How do you grip a surface that mixes small hydrophobic side chains and exposed loop backbone with histidine, glutamine and arginine? That is the problem posed by this site on a cyclic nucleotide-binding domain-containing protein from Burkholderiales. The binder is a nanobody.

Target: MSSSIQDLCRAVAQNTSYDAFVPAFNAQQWETFAGYLQPYDLNAGQVLIDQGANDRTLFFIERGALSVHLIGSQGQMRLAILNPGSVVGEGSFFSRLPRSANVVATGAARVWRLTAIRFAEMSNRQPALALELTMALGAVIAKRMVNKPKRVAVT

Starting binder: QLQLVETGGGLVKPGGSLRLSCVVSGFTDDNALSAWVRQAPGKELEWVSSIWTLDGISYYEDSVKGRFTISTDNAKNTLYLQMSSLKPEDTAVYYCARYEYGKKGKSYWGQGTQVTVSS

The predicted pose of the binder on its target:
């Protein structure tokens, strides 16, 4: 499979979820953004984000679905299902607190990774792009903070 | 500790149907994702379908949607894959896999069952 940012761009454009990631990127901005990302394939059952971990990486889903689970003293609860075009990991990315939930691939999936270090580089070299990204992530967070039965959660 | 045993494979003509079974023995964790994964000759492993033990929500690879159905019988600790409208491209060894999330993820795999679709 090709590692084309266009596949992620299409997934983002086609995502109709309540908490969709909707950056105001033109075509050139998508290509520039791609330079800061790394694609990763996930196998079914693979854990992308471990609850309690201290990493601050963002992930953008190109293909496949991810399931968000809170592990507590009374067992596990599914908080959300994230479809292609969604962002995951935004909570710890901004707060610097430990991961609040497990995120697991439900089948074969592909994500694009943005590390905190690469975001800092992007912010320095491409501040307008970083602002657009940050505003889009803020919108996702705001929608995920609304306590509705829409099966979304800050991740 | 867990053992997974697949059965139900065989030779079938294009357009035919088969049902694969995977019997799970040993102690299980209710927080699990069960999956069917296949490998065609000379190809890499390809995920086919998954189902969550907890709520039965299932997922399918695009090429099998509408033709394959994953299900479980929790009383028998058995995972099924009902395959219909089979094509030569479905020829593969089919593996049952189970991913449990009590700590870091653990995966368990069966030995596989051969499915051959040919005229």
């Amino acid at each position: 499979m090709s590692s084309s940012i266009q596949d992620l761009c299409r997934a983002v454009a086609q995502n109709t979820s309540y908490d969709a990631f909707v950056p105001a990127f033109n075509a050139q901005q998508w290509e520039t953004f791609a330079g800061y990302l790394q694609p990763y394939d996930l196998n079914a059952g693979q854990v992308l984000i471990d609850q309690g971990a201290n990493d601050r990486t963002l992930f953008f889903i190109e293909r496949g679905a991810l399931s968000v689970h809170l592990i507590g003293s009374q067992g596990q609860m599914r908080l959300a299902i994230l479809n292609p075009g969604s962002v995951v990991g935004e909570g710890s990315f901004f707060s610097r607190l430990p991961r609040s939930a497990n995120v697991v691939a439900t089948g074969a999936a592909r994500v694009w990774r943005l590390t905190a270090i690469r975001f800092a580089e992007m912010s320095n070299r491409q501040p307008a792009l970083a602002l657009e990204l940050t505003m889009a992530l803020g919108a996702v967070i705001a929608k995920r903070m609304v306590n509705k039965p829409k099966r979304v959660a800050v991740t | 500790q867990l053992q997974l045993v697949e059965t139900g494979g065989g030779l079938v003509k294009p357009g035919g149907s088969l049902r694969l079974s995977c019997v799970v023995s040993g102690f299980t964790d209710d927080n699990a994702l069960s999956a069917w994964v296949r490998q065609a000759p000379g190809k890499e492993l390809e995920w086919v379908s998954s189902i969550w033990t907890l709520d039965g929500i299932s997922y399918y690879e695009d090429s099998v949607k509408g033709r394959f159905t994953i299900s479980t019988d929790n009383a028998k600790n058995t995972l099924y894959l009902q395959m219909s409208s089979l094509k030569p491209e479905d020829t593969a060894v089919y593996y049952c896999a189970r991913y449990e999330y009590g700590k870091k993820g653990k995966s368990y795999w069966g030995q596989g069952t051969q499915v051959t679709v040919s005229s």

All structures and binding effects here are computed rather than measured. Numbering runs sequentially along each chain, not by an antibody scheme.

Round 1 swaps Trp52Leu in CDR2, and predicted affinity is sharply reduced. The tryptophan lies across the target's strand residues Ser67, His69, Arg78 and Val104, whereas the leucine variant has no reliable bound arrangement. Leucine is probably too small to span that surface. The starting design remains the baseline.

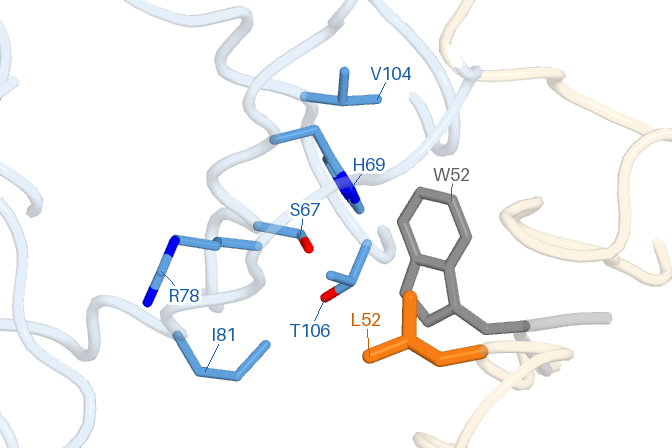
Trp52Leu, with the old side chain gray, the new one orange, and target residues including Ser67, His69, Arg78 and Val104 blue. Here and below, any dashes link polar atoms that lie close in one sampled model; the text follows the consensus of the predictions, so the two can differ.

In round 2, if the binder takes Asn31Leu in CDR1, the complex is expected to form more readily. Asparagine hydrogen-bonds to target Gln76. Leucine gives up that bond but still rests against Gln76 and also reaches target His69, suggesting that the extra packing outweighs the polar contact. This becomes the baseline.

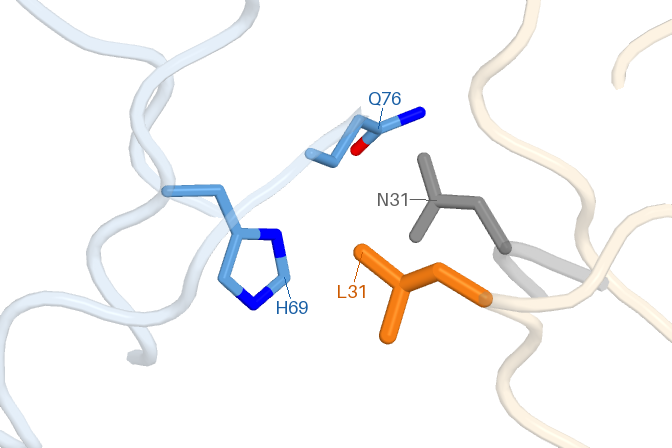
Asn31Leu beside target His69 and Gln76.

With Gly105Pro in CDR3, the round 3 binder is predicted to bind more avidly than the baseline. Glycine has no lasting contact, while the proline ring meets target Val47. Proline may also stiffen the loop, lowering the cost of ordering it on binding. The swap is kept.

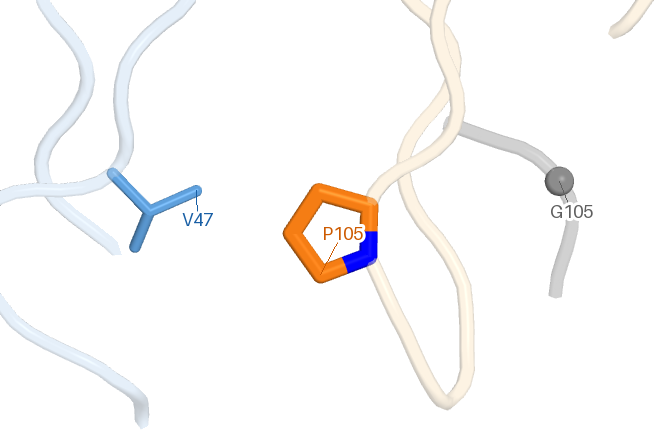
Gly105Pro near target Val47, with the old binder overlaid on the new pose.

Round 4 pairs Trp52Leu with Tyr99Phe, which greatly reduces modelled affinity. In the baseline, Trp52 touches target Thr106 as well as its original partners, and Tyr99 in CDR3 covers target Ala44 and Gly45. The variant cannot be placed with confidence. Losing the tryptophan could explain this, as in round 1, so the phenylalanine's own effect is unknown. Neither swap is kept.

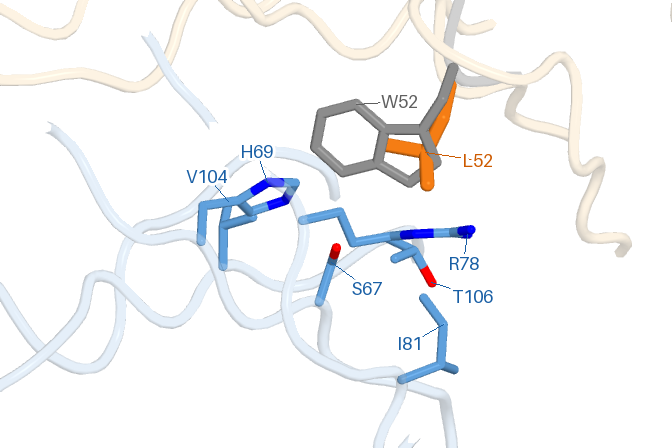
Trp52Leu among target Ser67, His69, Arg78, Val104 and Thr106.

After Ser34Met and Gly102Glu in round 5, computed affinity is improved. Binder position 34 in CDR1 makes no sustained target contact either way. In CDR3, Glu102 reaches target Gly75 and Gln76, which glycine did not engage. A backbone hydrogen bond to target Gln76 also appears at binder Leu31 as one disappears at binder Tyr101. The added loop contact is a plausible cause, but the swaps are not tested separately. Both enter the baseline.

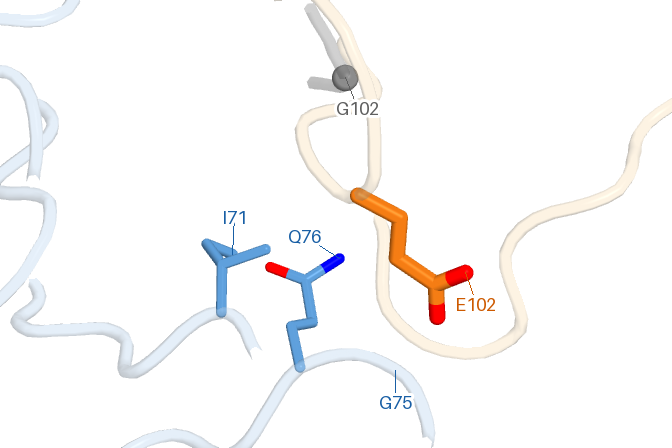
Gly102Glu with target Ile71, Gly75 and Gln76.

If the binder takes Asp29Thr and Ser50Met in round 6, the complex is expected to form far less readily. Asp29 in CDR1 only grazes target Gln76, while Ser50 in CDR2 hydrogen-bonds to the backbone of target Thr106. No convincing pose emerges for the variant. Methionine lacks the hydroxyl and may crowd that backbone, though either swap could be responsible. The baseline stands.

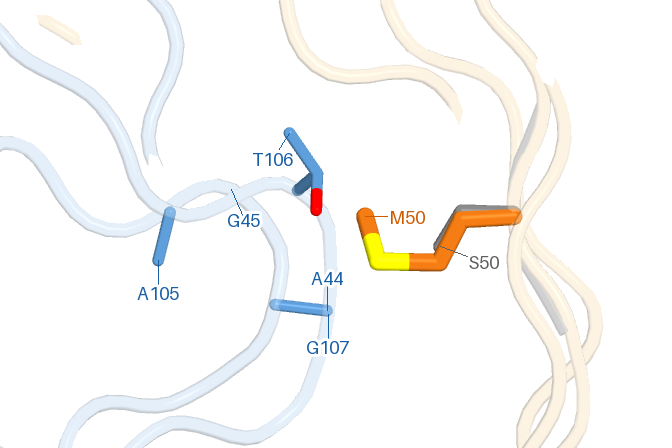
Ser50Met overlaid on the earlier pose, near target Ala105, Thr106 and Gly107.

With Trp52Phe, the round 7 binder is predicted to bind much less avidly than the baseline. Phenylalanine keeps target Ser67, His69, Arg78 and Thr106 but misses Val104. Elsewhere, binder Leu31 loses target His69 and its backbone bond to Gln76, and binder Ile57 leaves target Ile81. Aromatic character alone seems insufficient, and the larger indole may help seat neighbouring residues. Tryptophan stays.

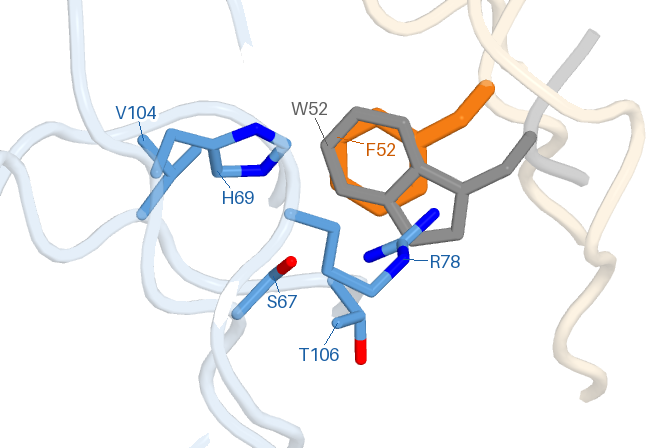
Trp52Phe with target Ser67, His69, Arg78, Val104 and Thr106.

Round 8 combines Leu31Tyr and Ser50Tyr, which severely reduces modelled affinity. Bulky rings replace both the leucine against target His69 and Gln76 and the serine bonded to target Thr106, and no dependable complex results. Crowding is a reasonable guess, but this pair cannot show where. Both are discarded.

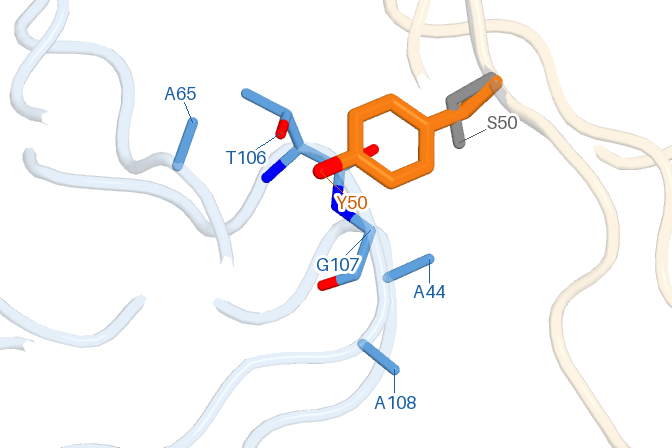
Ser50Tyr overlaid on the earlier pose, near target Ala44, Ala65 and Thr106.

After Leu33Met and Tyr101Ser in round 9, predicted affinity is far lower. Leu33 in CDR1 ordinarily leans on target Thr106, while Tyr101 covers target Gly45, Val47 and Val104 and hydrogen-bonds to the Gly45 backbone. The variant's placement is uncertain. Removing the ring is the more drastic change and the likelier cause, although methionine may contribute. The baseline is unchanged.

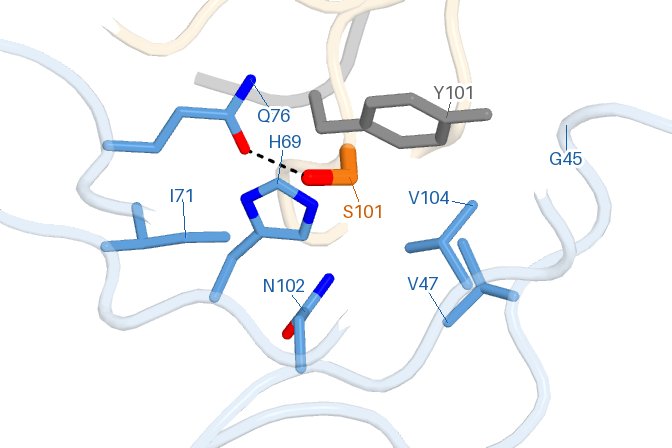
Tyr101Ser with target residues including Gly45, Val47 and Val104.

In round 10, with Tyr101Phe, the complex is expected to form less readily. The ring still covers target Gly45, Val47 and Val104, but the Gly45 hydrogen bond goes with the hydroxyl. Binder Tyr99 also loses its bond to the backbone of target Ala44. The hydroxyl therefore appears to help align CDR3 along this target loop, and tyrosine is retained.

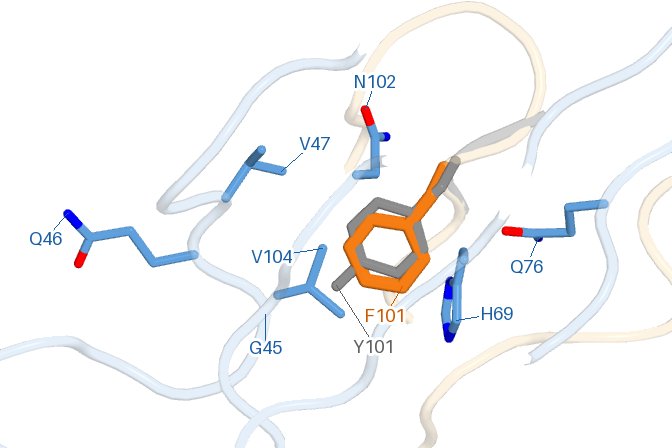
Tyr101Phe near target Gly45, Gln46, Val47 and Val104.

The round 11 binder, carrying Ile57Gln in CDR2, is predicted to bind less avidly than the baseline. Isoleucine sits against target Ile81, whereas glutamine merely brushes target Arg78. A useful hydrophobic contact seems to be traded for very little, and the swap is dropped.

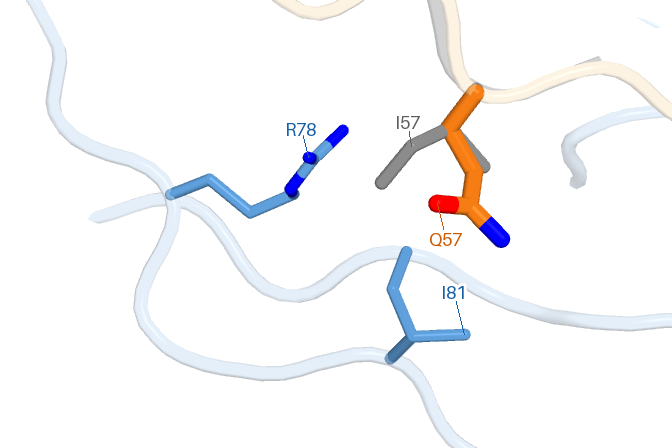
Ile57Gln with target Arg78 and Ile81.

Round 12 introduces Leu31Ile and Pro105Met, which together reduce computed affinity. Ile31 contacts target Met77 instead of His69 and Gln76, while Met105 adds target Gly45 and Val104 to Val47. The pose shifts: binder Trp52 gains a hydrogen bond to target Ser67 and contact with Leu79, and binder Leu54 meets target Met77. However, target Arg78 loses both its packing with Trp52 and its salt bridge to binder Asp55, and binder Tyr101 loses its bond to Gly45. The new contacts apparently do not repay those losses. Neither swap is carried forward.

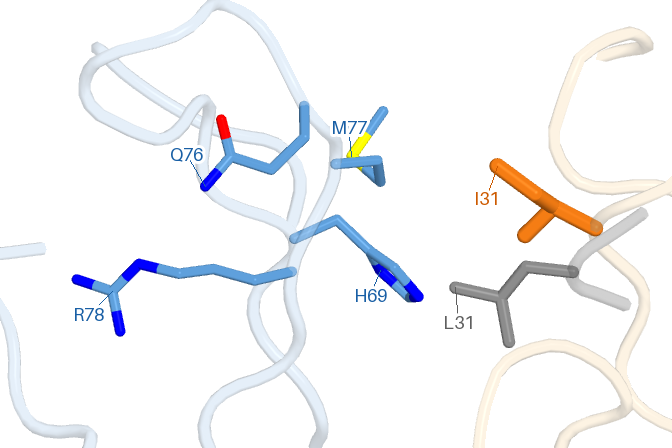
Leu31Ile with target His69, Gln76, Met77 and Arg78.

After Asp29Leu in round 13, predicted affinity falls steeply. Aspartate only skims target Gln76, and leucine makes no stable contact. The binder repositions, and its Glu102 leaves target Gly75. These contacts do not explain so large a loss, though aspartate might support the shape of CDR1. It stays, and the result cautions against blaming round 6 entirely on Ser50Met.

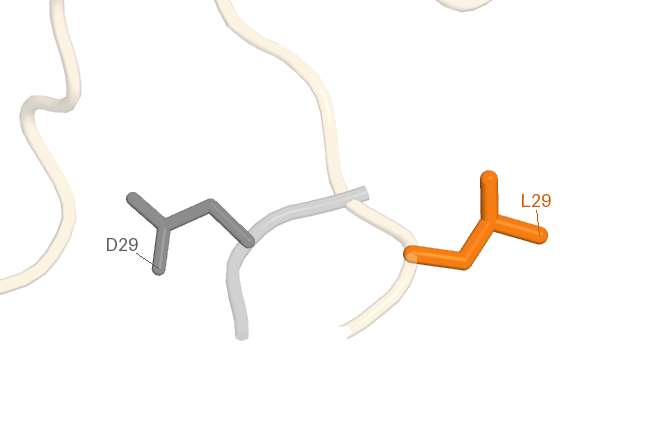
Asp29Leu, with the old binder overlaid on the new pose.

If the binder takes Ser50Tyr alone in round 14, the complex is expected to form much less readily. With the serine that bonds to target Thr106 replaced, no trustworthy pose is found. There is probably too little room for a large side chain, which also fits the methionine variant. This swap could by itself account for round 8. The baseline holds.

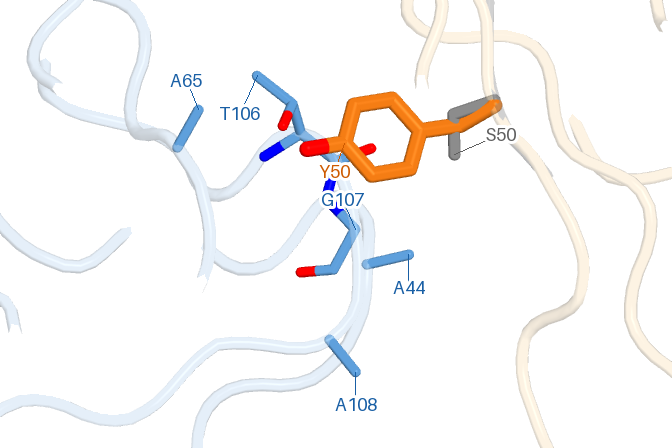
Ser50Tyr overlaid on the earlier pose, beside target Thr106, Gly107 and Ala108.

With Leu31Ser and Tyr101Val, the round 15 binder is predicted to bind far less avidly than the baseline. Serine offers little of leucine's surface to target His69 and Gln76, and valine lacks the ring and hydroxyl that engage target Gly45, Val47 and Val104. The bound arrangement is unresolved, and the two effects cannot be separated. Both swaps are dropped.

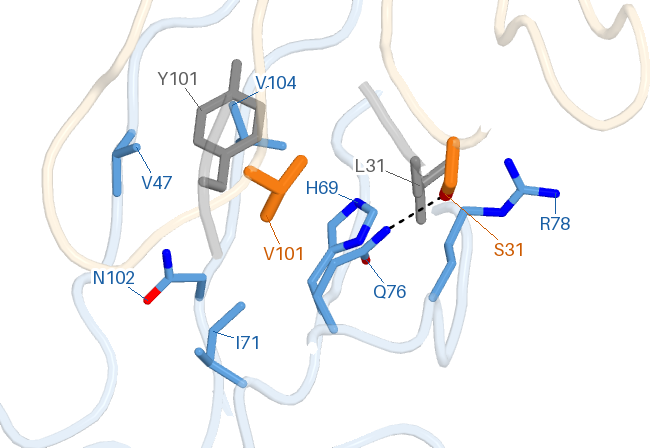
Tyr101Val and Leu31Ser with target residues including Val47, His69, Gln76 and Val104.

The best design overall is the one from round 5, carrying Asn31Leu, Ser34Met, Gly102Glu and Gly105Pro. Its interface is confidently modelled, and its predicted binding is far better than the starting binder's.

Best design: QLQLVETGGGLVKPGGSLRLSCVVSGFTDDLALMAWVRQAPGKELEWVSSIWTLDGISYYEDSVKGRFTISTDNAKNTLYLQMSSLKPEDTAVYYCARYEYEKKPKSYWGQGTQVTVSS

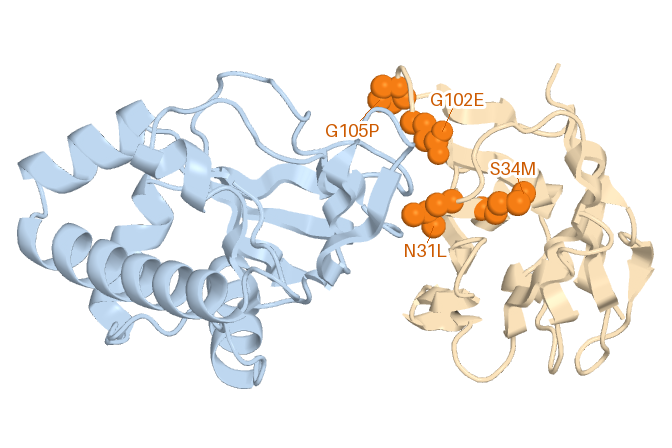
The whole final complex, with the target pale blue, the binder pale orange and side chains that differ from the start as orange spheres.

For this target, the predictions favor a binder with tryptophan at 52 across the strands, a small hydrogen-bonding serine at 50, and tyrosine at 101 supplying both ring and hydroxyl. Around these they favor hydrophobic contacts from Leu31 to target His69, Ile57 to target Ile81, and Pro105 to target Val47. Binder Met34 and Glu102 are supported only as a pair, and Asp29 is worth keeping despite its slight contact. The binder's Asp55 salt bridge and its Leu33, Trp47, Tyr59 and Tyr99 complete the interface, though none is tested alone. The changes to avoid are smaller side chains at 52, bulk at 50, loss of the hydroxyl at 101, and new packing that comes at the expense of the polar links to target Arg78 and Gly45.